Side-Chain Changes in a Nanobody Against a Nocardioides NTF2 Family Protein

The target is a nuclear transport factor 2 family protein from Nocardioides, possibly a single domain of it, and the binder is a nanobody (VHH).

Target sequence: MAKSVAERHEIVERYLGLVASGTAAQIMELYAAEPTLEDPVGSAPRVGRAAVEEFYESIQDLETETTLREFHGSGDNAAAFAFDVVTKTGDLSVAVSAIEVMEFDDAGKITHMRAYWHADTDMTMS

Starting nanobody: DVQLQESGGGLVQAGGSLRLSCAASGSIDSFDVLGWWRQAPGKEREFVARITDSGTTHLADSVKGRFTISIDSAENTLALQMNRLKPEDTAVYYCFAWYHKEYWGQGTQVTVSS

Predicted structure:
Amino acid sequence: MAKSVAERHEIVERYLGLVASGTAAQIMELYAAEPTLEDPVGSAPRVGRAAVEEFYESIQDLETETTLREFHGSGDNAAAFAFDVVTKTGDLSVAVSAIEVMEFDDAGKITHMRAYWHADTDMTMS
Amino acid sequence: DVQLQESGGGLVQAGGSLRLSCAASGSIDSFDVLGWWRQAPGKEREFVARITDSGTTHLADSVKGRFTISIDSAENTLALQMNRLKPEDTAVYYCFAWYHKEYWGQGTQVTVSS
Repeated sequence: MAKSVAERHEIVERYLGLVASGTAAQIMELYAAEPTLEDPVGSAPRVGRAAVEEFYESIQDLETETTLREFHGSGDNAAAFAFDVVTKTGDLSVAVSAIEVMEFDDAGKITHMRAYWHADTDMTMS
Repeated sequence: DVQLQESGGGLVQAGGSLRLSCAASGSIDSFDVLGWWRQAPGKEREFVARITDSGTTHLADSVKGRFTISIDSAENTLALQMNRLKPEDTAVYYCFAWYHKEYWGQGTQVTVSS
């Protein structure tokens, strides 16, 4: 049984909260058994739980804030959403504005994640 | 566990030139952004130049027309060509990279005498 659009919205909100303040292990609880991740799209995709977990492990200790700007569910198994990530490290603040597309299985686990952003236009450093 | 190491700093007369290089222990092409920042004594670290993985550059207003940032993928280095140097350019220059998190070199001193 597929998750409703409202349930997918809640999963996305939990995901963004975990990106900001959670661990890689907690984020991986949201992912299916054989997930893929592209971030950004155009870079080498990460395939399988180990590769996806490695990505989140690389960022889990950062001081990060996330903001969901816009959410749209589609069909039985998809969502697209716009969000901001602000990372503070040392005396540097980096903001990325992105659109992310997720596909879910019937249990509501993320099967594919694709993030769309480009350093030329969507990244601010101060 | 990427490590960045700057080289090419030194003492130079005003009006002169220097070329800084930054070597990376991992592939320099894997970063979203590479750049240079500098810090003069008693001042905050300030932006100098950056280059994105697409080759788009941005330079601080104070160095436009004098400095050029470039990547040499074959040598796995980031470079900063600094021309028409002024005493105000005196600082420690830091190599910078971003791939989901920041990476910094240890810095190289540039001193411009009048």

Residues are numbered sequentially along each chain, without an antibody numbering scheme. The site on the target includes helix residues Phe55, Ser58 and Ile59, strand residues such as Thr89, Leu92, Val94, Met123 and Met125, and loops bearing Asp39, Leu62 and Trp117 through Asp120. All structures and binding outcomes here are computed estimates, and none has been measured.

Each variant carries mutations in the binder and is compared with the parent sequence, the best design up to that point.

Variant 1. With Phe96→Tyr in CDR3, predicted binding suffers. Phe96 lies against the target's Leu92 and Met125, whereas the tyrosine variant cannot be placed reliably on the target. The added hydroxyl may be unwelcome between these nonpolar side chains, so phenylalanine stays.

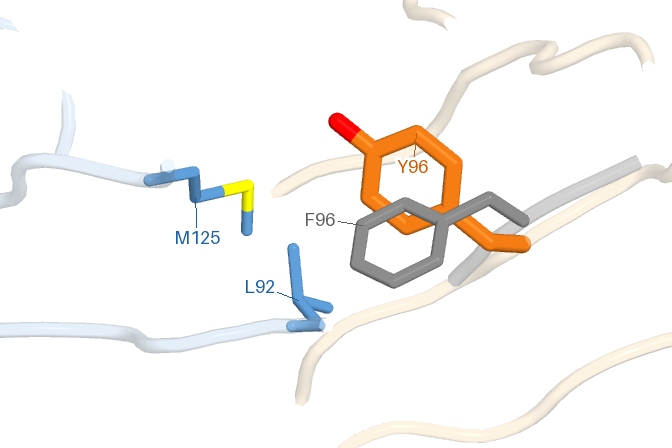
Phe96→Tyr beside target Leu92 and Met125, with the old side chain gray, the new one orange and target residues blue. Here and below, any dashes link polar atoms that lie close in one sampled model; only those that persist from model to model count as bonds in the text.

Variant 2. Provided Lys101→Arg is present in CDR3, the binder's hold is predicted to tighten. Lysine rests against the target's Leu62. Arginine keeps that contact and adds a hydrogen bond to the backbone of target Ser58, plausibly because its guanidinium group reaches farther and offers more donors. This variant becomes the parent sequence.

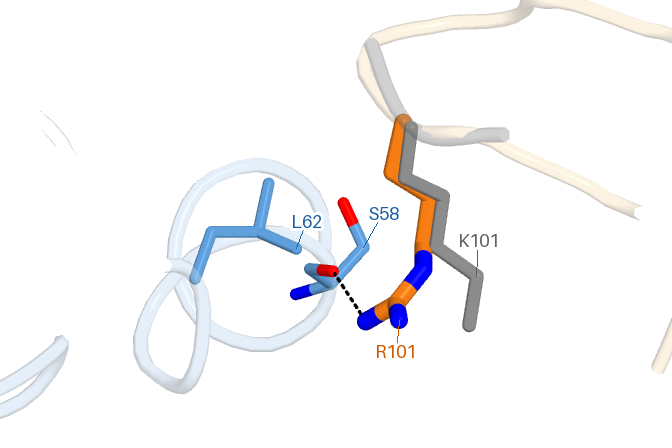
Lys101→Arg with target Ser58 and Leu62.

Variant 3. The thing to know about Thr56→Asp/Arg101→Thr is that the pair greatly weakens the modeled interaction. In the parent, Thr56 of CDR2 hydrogen-bonds to the target's Asp120, and Arg101 reaches its Ser58 and Leu62. The variant has no dependable pose. Aspartate could repel Asp120, and threonine may be too short to replace arginine, but the two effects cannot be separated. Neither mutation is kept.

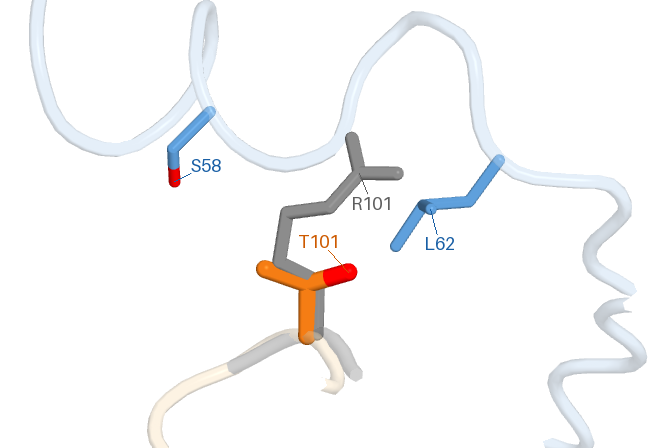
Arg101→Thr with target Ser58 and Leu62.

Variant 4. What is modeled here is Glu102→Leu in CDR3, and it appears to impair binding severely. Glutamate touches and hydrogen-bonds to the target's Thr89, while leucine only grazes its Met125. Binder Arg45 finds target Leu92, but binder Val33, Phe96 and Trp98 each lose a partner. The hydrogen bond may help position the whole loop, and the parent stands.

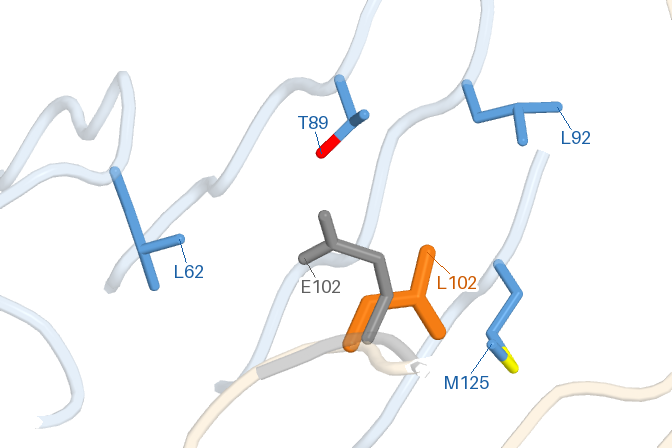
Glu102→Leu among target Leu62, Thr89, Leu92 and Met125.

Variant 5. Relative to the parent sequence, Glu102→Phe makes a much poorer predicted binder. The ring nestles against the target's Leu92, Val94 and Met125, and binder Trp104 also reaches Leu92. However, the bond to target Thr89 is gone, and binder Asp32, Phe96 and His100 lose contacts. As with leucine, a nonpolar group seems unable to replace the polar link, so glutamate remains.

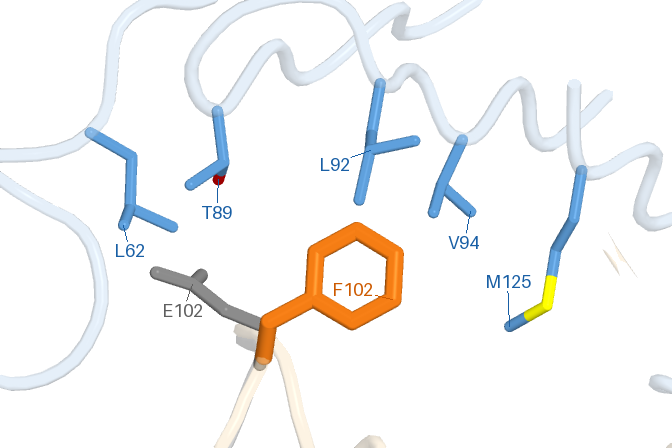
Glu102→Phe among target Leu62, Thr89, Leu92, Val94 and Met125.

Variant 6. With Phe96→Val, predicted binding declines. The smaller side chain still meets the target's Met125 but no longer its Leu92. A new salt bridge from binder Arg45 to target Asp91, and contact between binder Trp37 and target Ser126, evidently do not compensate. Phe96 is retained, and taken with the tyrosine result, this suggests the position needs a side chain both large and nonpolar.

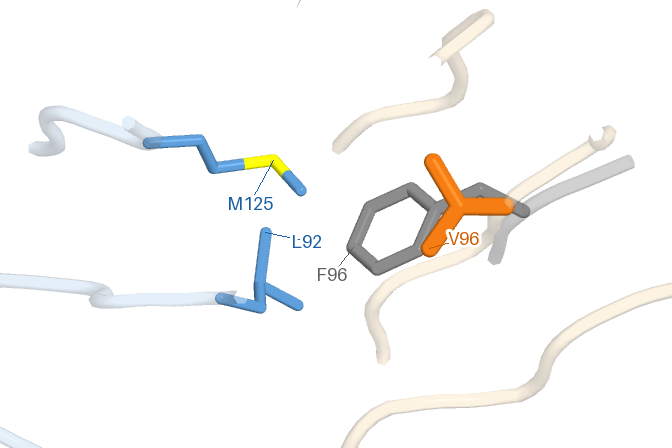
Phe96→Val beside target Leu92 and Met125.

Variant 7. When Thr52→Tyr is present in CDR2, the binder's hold is expected to loosen. Threonine sits against the target's Ala119 and hydrogen-bonds to its Asp120. Tyrosine merely brushes them, and binder Trp98 loses target Met125. The ring probably carries its hydroxyl too far out to make the same bond, and threonine stays.

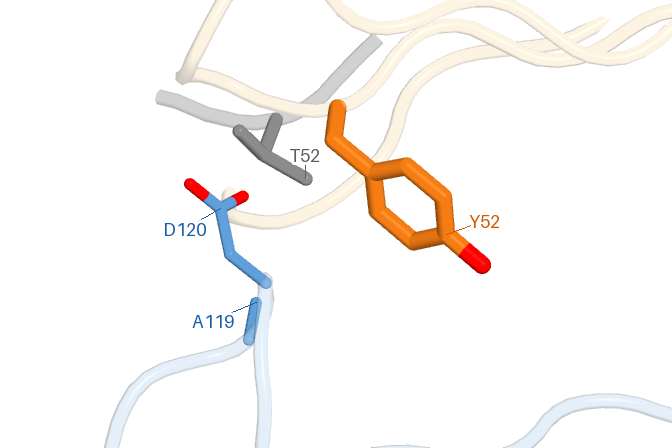
Thr52→Tyr with target Ala119 and Asp120.

Variant 8. The combination Ser54→Ile/Trp98→Gln sharply weakens the predicted interaction. In the parent, Ser54 of CDR2 hydrogen-bonds to the target's Asp120, and Trp98 of CDR3 spreads across its Thr87, Val94, Met123 and Met125. No trustworthy pose emerges for the variant. Losing either the hydroxyl or the broad ring could be responsible, and both mutations are dropped.

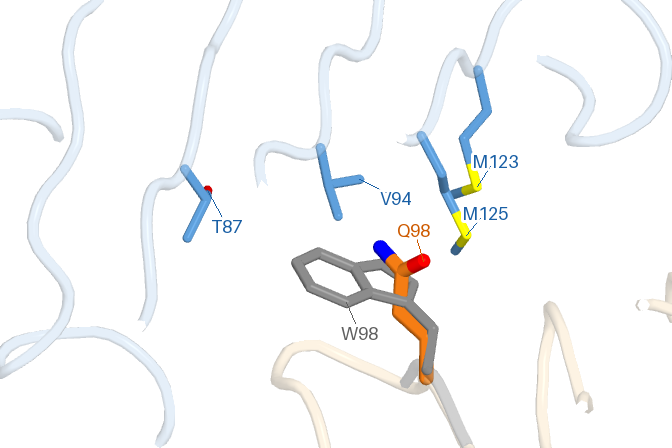
Trp98→Gln, with the variant laid onto the parent's pose, among target Thr87, Val94, Met123 and Met125.

Variant 9. Modeled next is Phe96→Val/His100→Tyr, which appears to impair binding greatly. His100 of CDR3 touches the target's Asp39 and Phe55. Tyrosine keeps Phe55, adds Ile59 and hydrogen-bonds to the Asp39 backbone. Meanwhile Val96 hardly reaches target Leu92 and Met125, and binder Arg101 loses its bond to target Ser58. Valine alone is already unfavorable, and tyrosine seems to add to the cost despite its new contacts. The parent is unchanged.

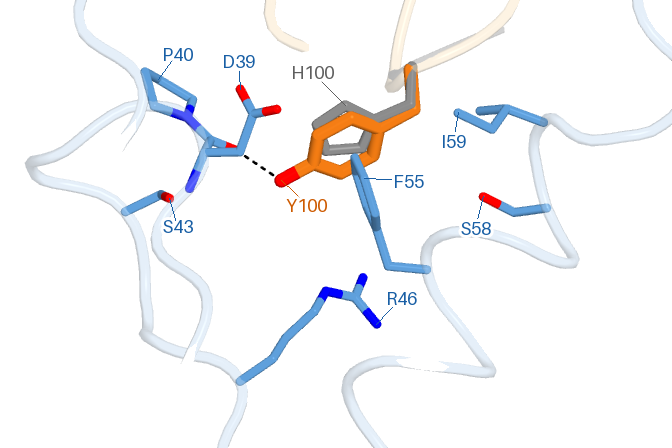
His100→Tyr among target Asp39, Pro40, Ser43, Arg46, Phe55, Ser58 and Ile59.

Variant 10. Compared with the parent sequence, Asp32→Leu in CDR1 gives a better predicted binder. Aspartate touches the target's Trp117, while leucine touches both Trp117 and Pro40. These rings likely suit a hydrocarbon better than a charge that is costly to remove from water. Binder Trp98 also trades target Thr87 for Trp117, and binder Glu102 gains target Leu92. This is the new parent sequence.

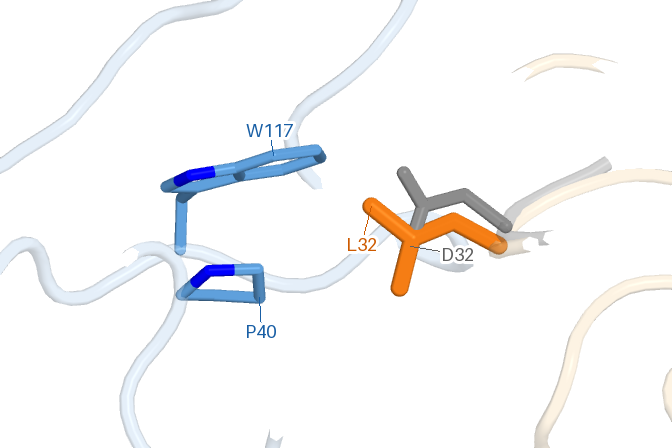
Asp32→Leu with target Pro40 and Trp117.

Variant 11. With Tyr99→Pro/Arg101→Ile in CDR3, predicted binding suffers badly. Tyr99 only skims the target's Asp39, Ser43 and Arg46, whereas proline meets its Ile59. Isoleucine touches target Thr89 in place of arginine's partners, Ser58 and Leu62. The binder shifts, gaining framework contacts while its Val33 and Trp98 leave target Met125 and its Phe96 leaves target Leu92. Proline's rigidity, the lost hydrogen bond or both may be responsible, and neither mutation is kept.

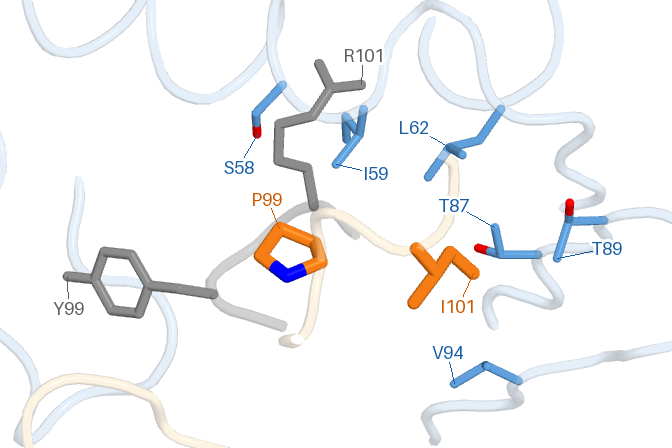
Tyr99→Pro/Arg101→Ile, with the old binder laid onto the new pose, near target Ser58, Ile59, Leu62, Thr87, Thr89 and Val94.

Variant 12. With Trp98→Glu in place, the binder's hold is predicted to loosen greatly. Tryptophan covers the target's Val94, Trp117, Met123 and Met125. Glutamate retains only Met123, and binder Glu102 no longer lies snugly against target Thr89. A smaller, charged side chain presumably leaves this hydrophobic patch poorly filled, so tryptophan stays.

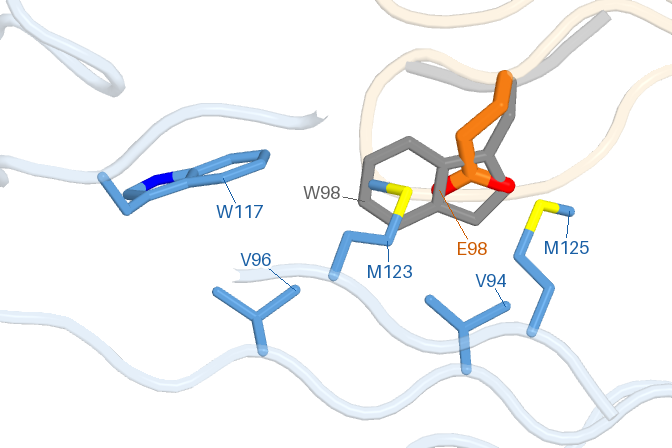
Trp98→Glu among target Val94, Val96, Trp117, Met123 and Met125.

Variant 13. The thing to know about Val33→Leu/Ser54→Arg is that it weakens the computed interaction. In CDR1, leucine keeps valine's contacts with the target's Met123 and Met125. Arginine gives up serine's hydrogen bond to target Asp120 and leans on target His118, forming no salt bridge despite the nearby acid. Binder Trp98 regains target Thr87 but loses Trp117 and Met125. Either mutation could contribute, and both are set aside.

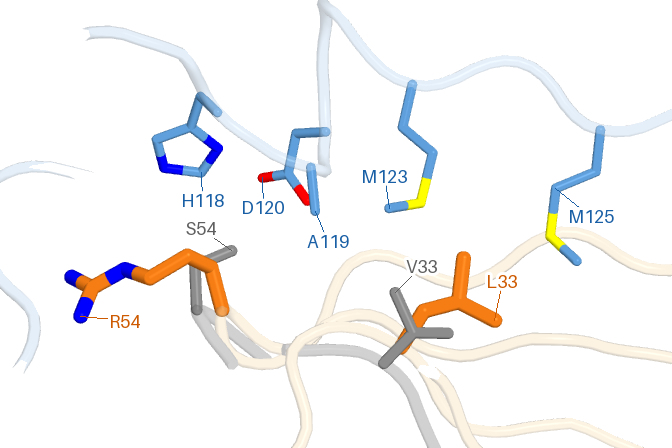
Val33→Leu/Ser54→Arg near target His118, Ala119, Asp120, Met123 and Met125.

Variant 14. The model now carries His58→Thr in CDR2, which appears to leave binding about the same. Neither side chain makes lasting contact with the target, which probably explains the indifference. The parent sequence keeps histidine.

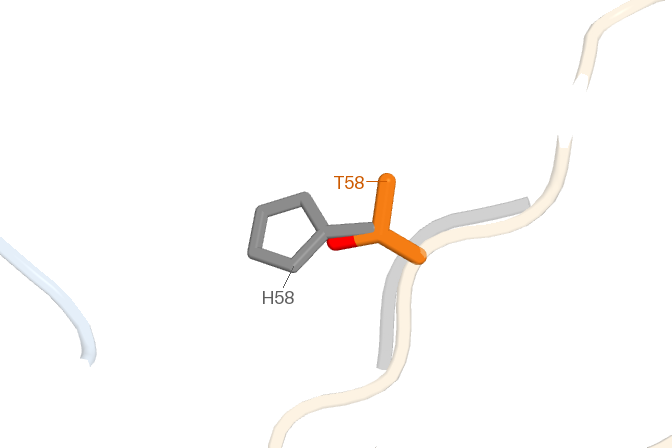
His58→Thr, with no target residue close enough to draw.

Variant 15. Relative to the parent sequence, Thr52→Pro/Glu102→Arg makes a far poorer predicted binder. The parent's Thr52 hydrogen-bonds to target Asp120 and its Glu102 to target Thr89, but the variant finds no reliable arrangement. Proline lacks the hydroxyl, and arginine replaces an acceptor with a positively charged donor. Their shares of the loss are unknown, and neither is carried forward.

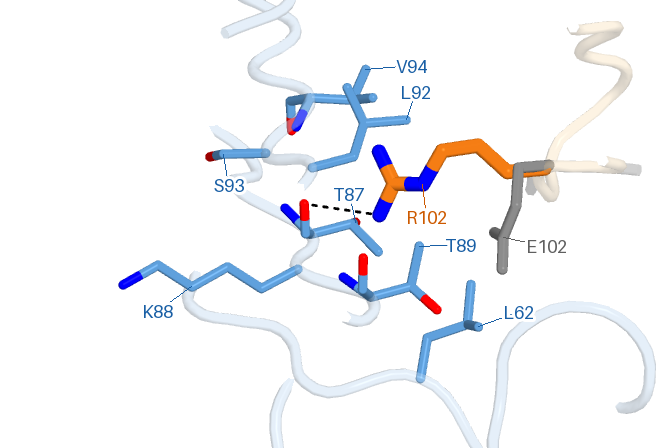
Glu102→Arg among target Leu62, Thr87, Lys88, Thr89, Leu92, Ser93 and Val94.

Variant 16. With His58→Thr/Tyr99→Asn, predicted binding improves. Binder position 58 remains out of contact, and Asn99 gives up tyrosine's faint contacts with the target's Asp39, Ser43 and Arg46. Next door, binder His100 gains a hydrogen bond to target Asp39. Since His58→Thr alone is about neutral, asparagine is the likelier cause, perhaps by letting the loop settle, though it is never tested alone. Both mutations are kept.

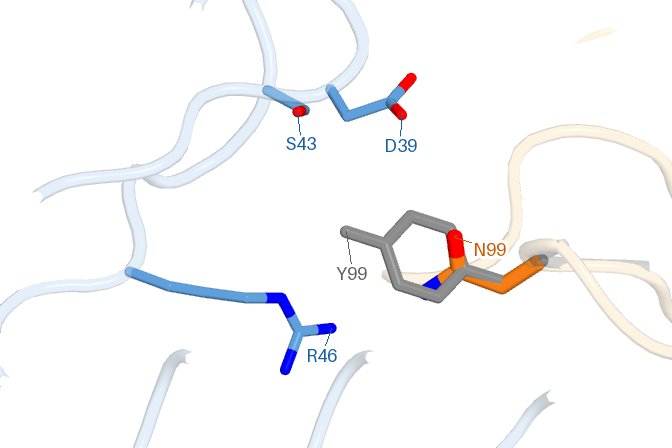
Tyr99→Asn near target Asp39, Ser43 and Arg46.

The best design overall is variant 16, carrying Asp32→Leu/His58→Thr/Tyr99→Asn/Lys101→Arg. It is predicted to bind far better than the starting nanobody, with a confidently modeled interface in which its Arg101 also forms a salt bridge with the target's Asp61.

Final sequence: DVQLQESGGGLVQAGGSLRLSCAASGSIDSFLVLGWWRQAPGKEREFVARITDSGTTTLADSVKGRFTISIDSAENTLALQMNRLKPEDTAVYYCFAWNHREYWGQGTQVTVSS

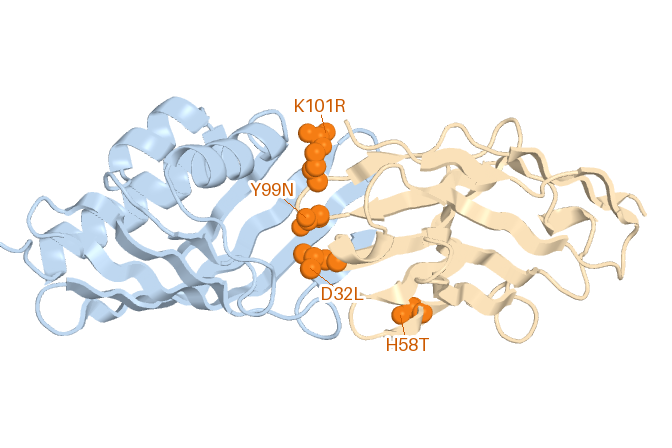
The whole final complex, with the target pale blue, the binder pale orange and side chains that differ from the start as orange spheres.

For this target, the predictions favor a hydrophobic center with well-placed polar groups around it. The binder's Trp98 and Phe96 supply large rings which, with its Val33 and Trp37, cover the target's Leu92, Val94, Met123 and Met125. A nonpolar side chain at binder position 32 extends that cover to target Pro40 and Trp117.

Around this center, the models favor small hydroxyl side chains at binder positions 52, 54 and 56 for target Asp120, although the last two are changed only in pairs. They also favor histidine at 100 for target Asp39 and Phe55, arginine at 101 for target Ser58, Asp61 and Leu62, and glutamate at 102 for target Thr89. Binder position 58 seems tolerant, and 99 need not touch the target at all. The predictions argue against shrinking or adding polarity to the central rings, placing a bulky ring at binder position 52, and trading the hydrogen bond at 102 for hydrophobic contact.